# Designing a minibinder for an Aquitalea DUF4936 domain-containing protein

Target sequence: MISDFALLQSLQTIEESQPMSCELYVYYKICPEQAPLLLPRLRQMQAGLSAHGVQASLLCRQDEAQQDGLHTWMEVYRQVSDARMFTRQLQQALCDCGLDQVLTARHAEWFVPVAGEERQSRRRE

Starting binder: QPLSEAQRFLRERGGSPSGPPASVAELEEILREYPNEPPAFIEFVKAMLRAAKKREARAKKKKSQ

This is the structural model for those sequences.
């Protein structure tokens, strides 16, 4: 797998050599009736991921006028140093707690600091 | 919003960040005791059960039999 690793490294060289902290935002719709069961399990999953040095949080959209009766939740992961590795860790954590079969319509978006901010401080926006 | 007895039972098993995850036995008990719960709840418990079975199988393997 050395050649596969070299290919992955070549794809990653587009990111340049500057160390970079990424942020991952994962959002989906939640049935409010299942929220009390989902919340503690999501918190347990996130606590395990935080042991890898990532800052995790869970938000909900403050939008009470949802037409379909669903709420929008967002997982936020900050200080991610290796996006590909973290993606794999997150998927494994979901599978370990069974949430991969419950939260099937997850939308994920990666963000990095705006150009120029990467060298001075980590900024989410 | 009040939880059903089945939902409360499930929340009390494996919902703590610092506590153990729900065991296979606990999840199977929920399915036996609450067979008439809504399909969404039953499928939730089954997802947890599949994950618990994988975890317990890994734990047995690590004991170096």
């Amino acid at each position: 797998m050395i050649s596969d690793f070299a290919l992955l490294q070549s794809l990653q060289t587009i990111e340049e050599s500057q160390p970079m902290s990424c942020e991952l935002y994962v959002y989906y719709k939640i049935c409010p009736e299942q929220a009390p069961l989902l919340l503690p399990r999501l918190r347990q999953m996130q606590a395990g991921l935080s042991a890898h040095g990532v800052q995790a949080s869970l938000l909900c959209r403050q939008d009470e006028a949802q037409q379909d009766g669903l709420h929008t939740w967002m997982e936020v992961y900050r200080q991610v140093s290796d996006a590909r590795m973290f993606t794999r860790q997150l998927q494994q954590a979901l599978c370990d707690c069974g949430l991969d079969q419950v939260l099937t319509a997850r939308h994920a978006e990666w963000f990095v600091p705006v150009a120029g901010e990467e060298r001075q401080s980590r900024r989410r926006e | 919003q009040p939880l059903s007895e089945a939902q409360r039972f499930l929340r009390e098993r494996g919902g703590s960040p610092s506590g153990p995850p729900a065991s296979v036995a606990e999840l199977e008990e929920i399915l036996r005791e609450y067979p008439n719960e809504p399909p969404a709840f039953i499928e939730f418990v089954k997802a947890m059960l599949r994950a618990a079975k994988k975890r317990e199988a890994r734990a047995k393997k690590k004991k170096s039999q």

All structures and binding changes here are computed predictions, not laboratory measurements.

## Q to S at position 7, A to S at 40, R to K at 50

How do three modest helix edits fare?

Result: The mutant is predicted to destabilize the complex greatly, and no reliable placement emerges. Binder Q7 had rested on target L37, while R50 hydrogen-bonded to target Q101; shorter replacements may miss these partners. The starting binder remains the parent sequence.

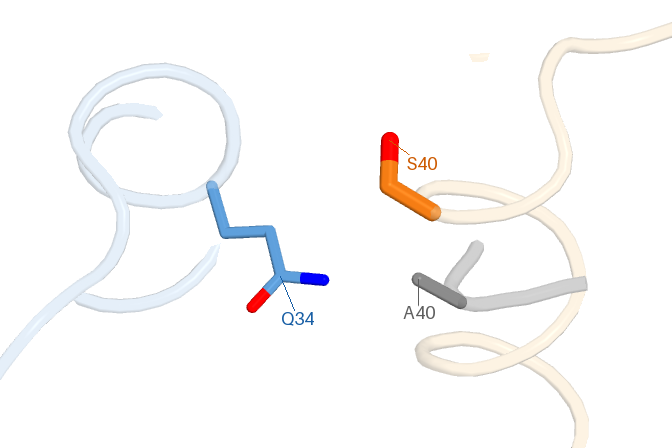
A to S at position 40 near target Q34, with the old side chain gray, the new orange and target residues blue. Only one of the repeated predictions is pictured each time, with dashes for its possible hydrogen bonds; the text counts only contacts that most of the models share.

## P to A at position 38, A to F at 40, F to L at 44

Can an aromatic ring move along helix 3?

Result: This mutant underperforms badly in silico and docks differently. Binder F40 reaches target L37, R41 and L99, while L44 lacks the old ring's contact with target R41. Loop position 38 makes no lasting contact either way.

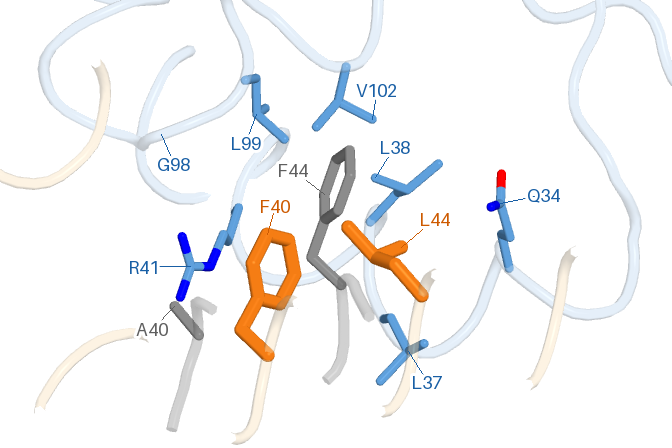
Edits at 40 and 44 near target L37, L38 and R41, old binder overlaid on the new pose.

## Q to W at position 1, G to N at 15, R to Q at 55

What follows from editing two loop sites and helix 3?

Result: Predicted affinity falls. Binder Q55 hydrogen-bonds to target R41 and Q44, whereas R55 reached the target's D96 backbone. The binder shifts, pulling its L3 and Q7 off target P36 and L37. Neither new loop residue engages steadily.

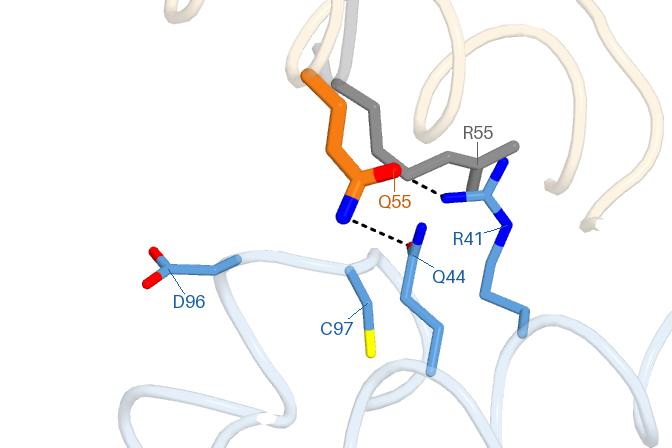
R to Q at position 55 with target R41, Q44 and D96, old binder overlaid on the new pose.

## Q to L at position 7, F to E at 44

What if helix 1 gains a hydrophobe and helix 3 an acid?

Result: The mutant is far inferior by the score, with no dependable pose. Binder F44 had covered target L37, L38, R41 and V102, and burying a carboxylate on that largely greasy patch is probably costly.

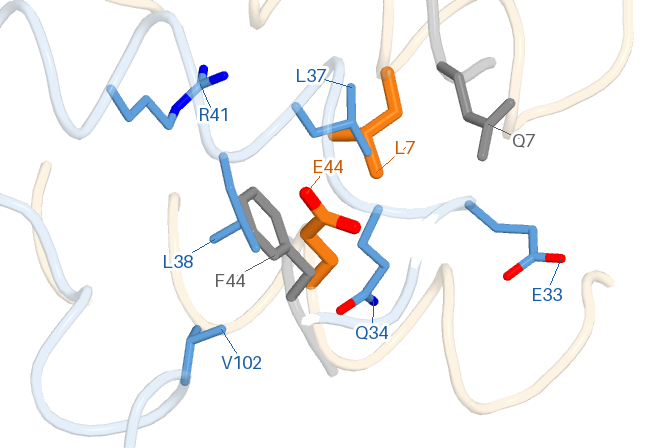
Edits at 7 and 44 near target L37, L38 and V102, overlaid on the earlier pose.

## L to M at position 3, P to L at 17, R to F at 58

Does the binder tolerate this hydrophobic trio?

Result: Predicted affinity drops steeply, and placement becomes uncertain. Binder L3 and P17 had touched target P36 and R43, respectively. Phenylalanine cannot reproduce binder R58's salt bridge to target D96, one possible cause.

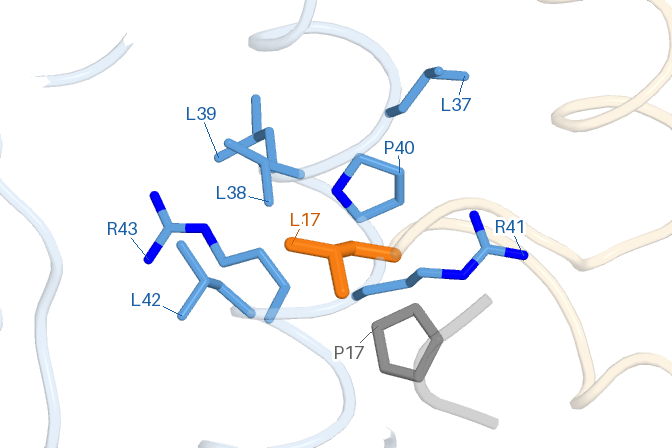
P to L at position 17 near target R43, overlaid on the earlier pose.

## R to Q at position 11, S to V at 16, A to L at 47

How do a lost charge and added bulk combine?

Result: They are predicted to destabilize the complex severely, leaving no trustworthy pose. Leucine may crowd target Q101, where binder A47 sat, and valine may disturb binder S16's backbone hydrogen bond to target Q44. Binder R11 had only grazed the target.

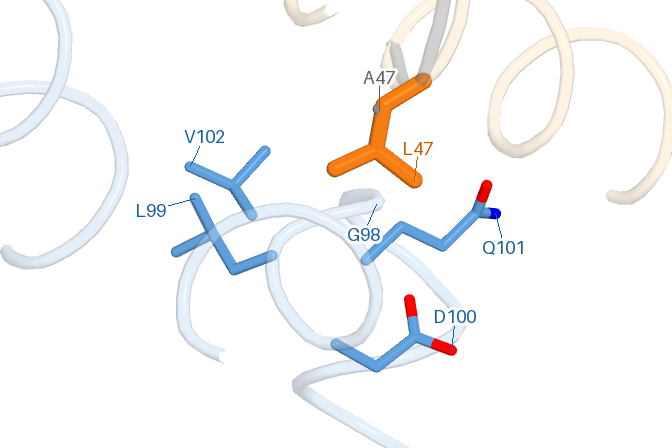
A to L at position 47 near target G98 and Q101, overlaid on the earlier pose.

## S to N at position 18, F to L at 44

What do a polar loop swap and a smaller hydrophobe do?

Result: The mutant underperforms heavily in silico and finds no convincing placement. Binder S18 had no regular partner, so suspicion falls on leucine covering less of target L37, L38 and V102. The parent sequence is still the starting binder.

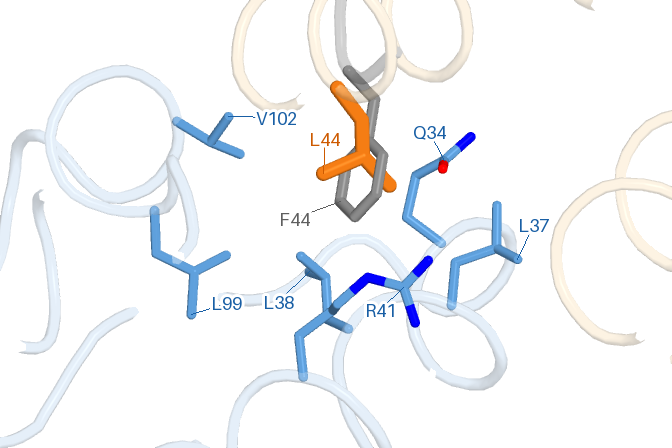
F to L at position 44 near target L37, L38 and V102.

## R to D at position 11, S to N at 18, F to L at 44

What if a charge reversal in helix 1 joins that pair?

Result: Predicted affinity rises. Binder D11 forms a salt bridge with target R41 and touches target P40, while binder L44 rests on target L37 and R41. Only position 11 differs from the previous mutant, so that edit makes the difference, probably by turning repulsion into attraction. All three edits enter the parent sequence.

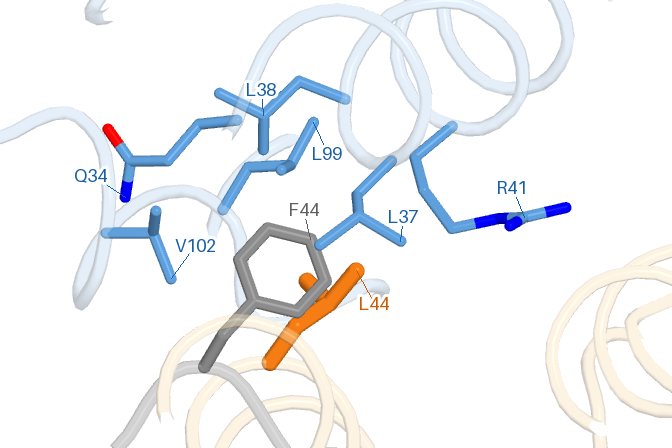
F to L at position 44 with target L37 and R41.

## Q to I at position 7, G to H at 14

How do larger hydrophobic and aromatic groups suit these sites?

Result: The mutant is inferior by the score. In the parent sequence, binder Q7 hydrogen-bonds to the target's P36 backbone. Isoleucine cannot, and touches only target L37. Binder H14 gains a backbone hydrogen bond to target R41, apparently insufficient compensation.

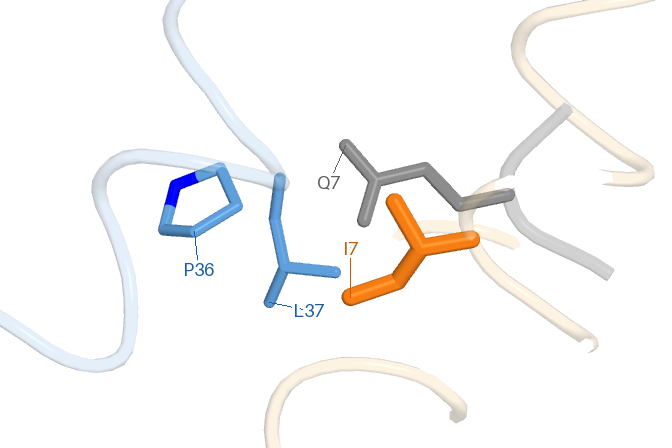
Q to I at position 7 beside target P36 and L37.

## A to F at position 40, K to A at 60

What does a ring at 40 do in this background?

Result: The mutant outperforms the parent sequence in silico. Binder A40 only brushed the target; F40 lies against target Q34, L37, L38 and V102, much of the surface binder F44 once covered. Binder L44 loses contact with target R41. Position 60 has no steady partner, so the ring probably explains the gain, although it is not tested alone. Both edits join the parent sequence.

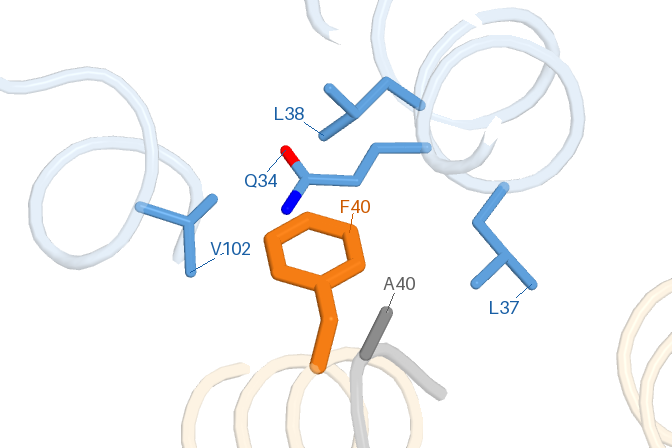
A to F at position 40 with target Q34, L37, L38 and V102.

## P to Q at position 21, F to W at 40, A to E at 47

How do three larger side chains fare?

Result: Predicted affinity falls sharply. Binder W40 touches target E33, Q34 and L37 but misses L38 and V102. Binder E47 approaches target D100, likely causing repulsion, and binder Q7 and R50 lose their hydrogen bonds. Binder Q21 only skims the surface.

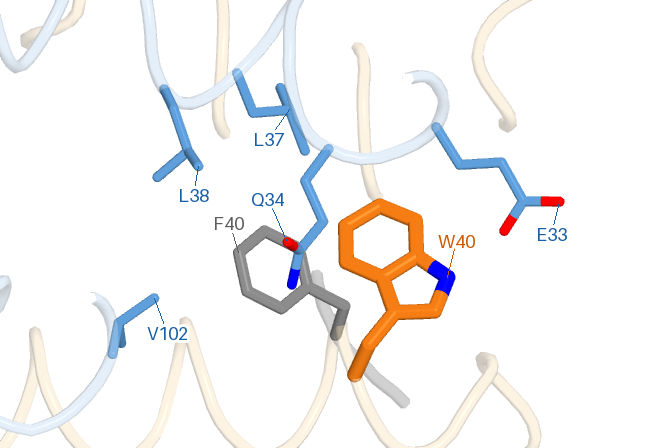
F to W at position 40 with target E33, L37, L38 and V102.

## L to D at position 10, G to A at 19

Does helix 1 accept another acid, and the loop a methyl group?

Result: The pair is predicted to destabilize the complex greatly, and no reliable pose appears. Binder L10 had leaned on target R41, packing that aspartate may not replace. Alanine could also constrain the backbone where binder G19 hydrogen-bonded to target Q44.

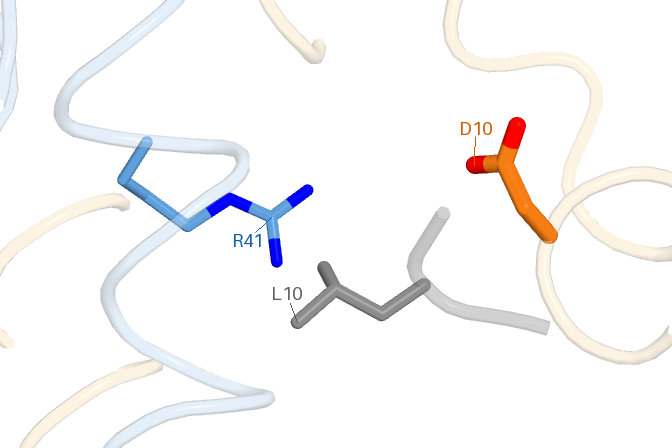
L to D at position 10 near target R41, overlaid on the earlier pose.

## Q to A at position 7, F to W at 40, A to L at 51

What if helix 1 loses bulk while helix 3 gains it?

Result: This mutant is far inferior by the score and cannot be placed with confidence. Alanine removes the amide that bonded to target P36, tryptophan may fit the hydrophobic patch poorly, and leucine may crowd target D96 and C97.

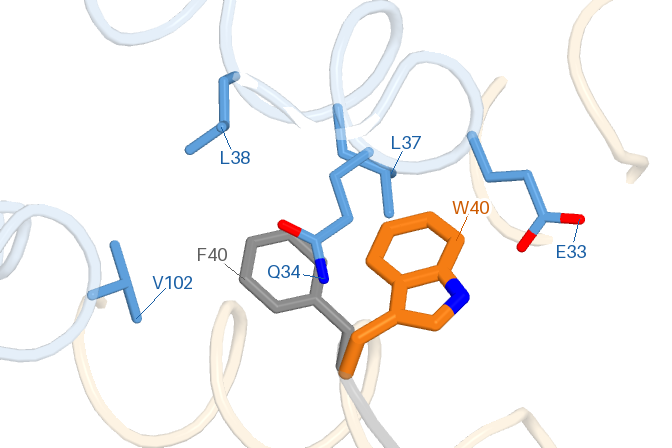
F to W at position 40 near target L37, L38 and V102, overlaid on the earlier pose.

## Q to Y at position 7, G to S at 19, R to N at 58

Can other polar residues serve here?

Result: The mutant underperforms by a wide margin in silico. Binder Y7 touches target P36 and L37 without the hydrogen bond, and N58 gives up the salt bridge to target D96. Binder S19 keeps its backbone bond to target Q44, but S16 loses its own.

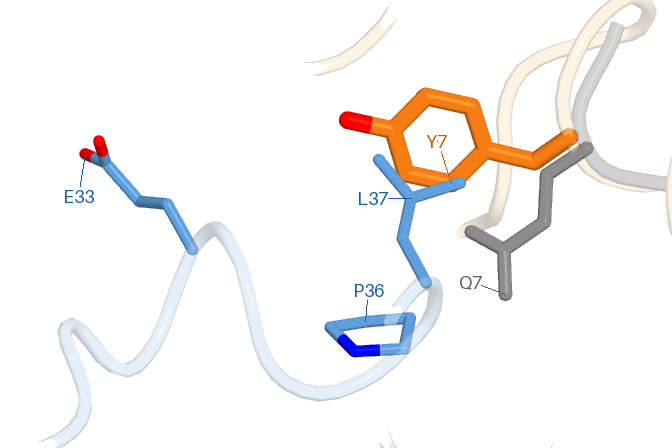
Q to Y at position 7 beside target P36 and L37.

## D to L at position 11, A to Q at 47

What happens when these helix sites change polarity?

Result: Predicted affinity plunges. Leucine ends binder D11's salt bridge to target R41, and glutamine loses binder A47's fit against target G98 and Q101. Neither new residue holds a contact, and binder Q7 and L10 lose contacts too.

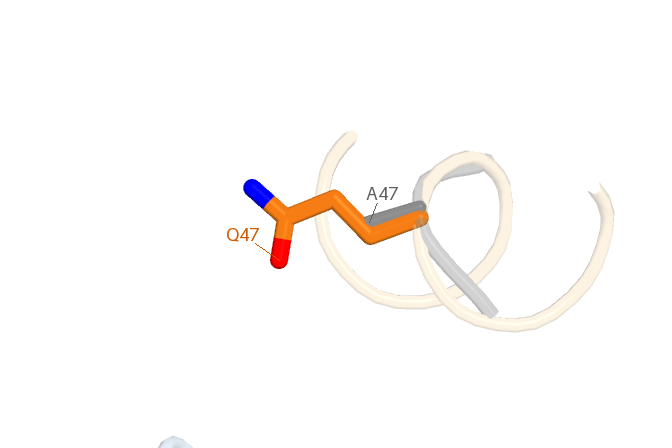
A to Q at position 47, old binder overlaid on the new pose, with no target residue near enough to draw.

## P to N at position 20, A to N at 47

How does asparagine suit the loop and helix 3?

Result: The mutant is much inferior by the score. Binder N47 adds a hydrogen bond to the target's G98 backbone, but binder Q7 and S16 lose theirs to target P36 and Q44. Extra bulk at 47, or a looser loop without proline, might be responsible.

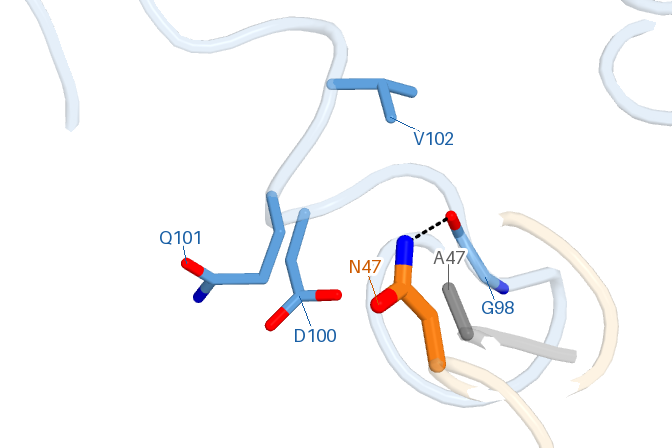
A to N at position 47 with target G98 and Q101.

## L to E at position 10, G to W at 15

What about a longer acid and a large loop residue?

Result: They are predicted to destabilize the complex severely, with no credible placement. Binder L10's hydrophobic contact with target R41 is again sacrificed, and tryptophan may not fit where binder G15 skirted target P40 and R41.

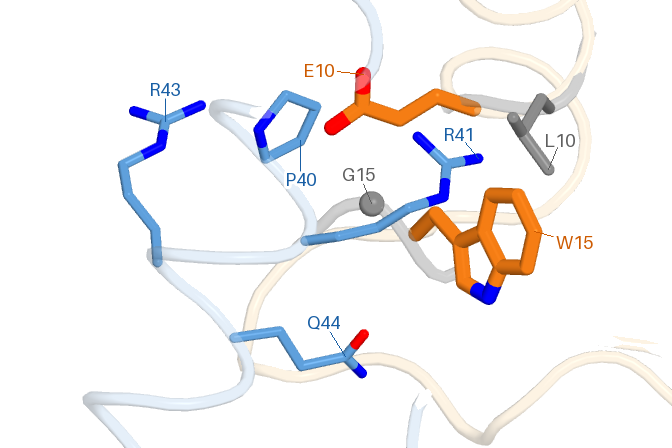
Edits at 10 and 15 near target P40 and R41.

## Q to T at position 7, M to S at 48, R to E at 58

What do shorter side chains and a charge reversal bring?

Result: Predicted affinity falls a long way, and the binder docks differently. Binder T7 now hydrogen-bonds to the target's Q101 backbone, and S48 to target Q34. Losing binder M48's packing on target R41, and putting an acid where binder R58 paired with target D96, may both contribute.

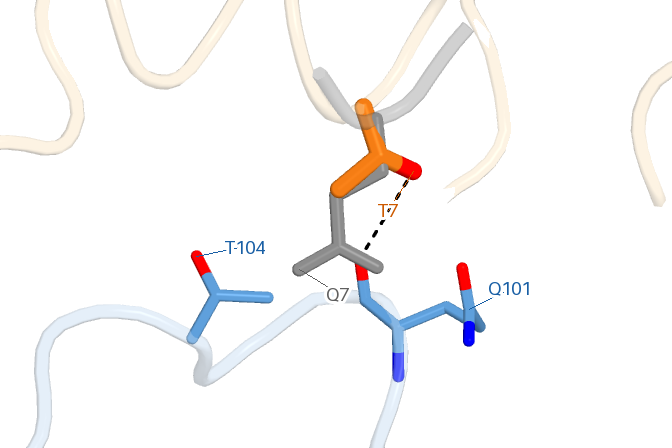
Q to T at position 7 near target Q101 and T104, old binder overlaid on the new pose.

## The final design and what the target wants

The best design carries D11, N18, L44, F40 and A60, and is far superior to the start by the score, with a confidently predicted interface.

Final binder: QPLSEAQRFLDERGGSPNGPPASVAELEEILREYPNEPPFFIELVKAMLRAAKKREARAAKKKSQ

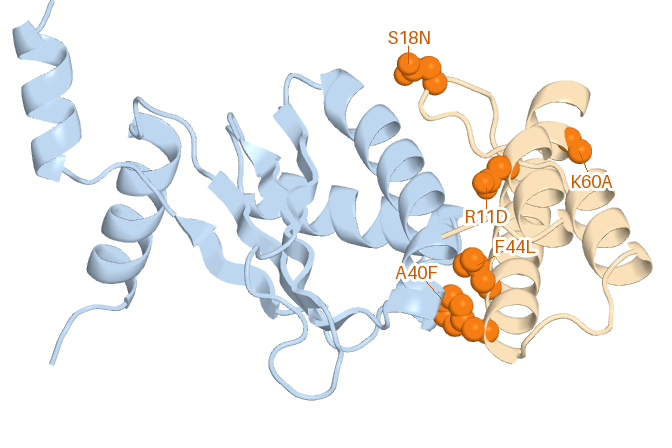
The final complex, target pale blue and binder pale orange, with changed side chains as orange spheres.

The predictions favor hydrophobic cover for target L37, L38 and V102, led by binder F40, with binder F41 and L44 also on L37. Around target R41, they favor an acid at binder position 11 and nonpolar packing from binder L10 and M48.

At the edges, binder Q7 hydrogen-bonds to the target's P36 backbone, binder R50 to target Q101, and binder R55 and R58 engage target D96. The backbones of binder G14, S16 and G19 bond to target Q44. Alanines at binder positions 47 and 51 sit close against the target stretch from D96 to Q101.

The predictions argue against acids at binder positions 10, 44, 47 and 58, tryptophan at 40, bulk at 47 and 51, and replacing binder Q7. These edits all came in combinations, so each warning is an inference.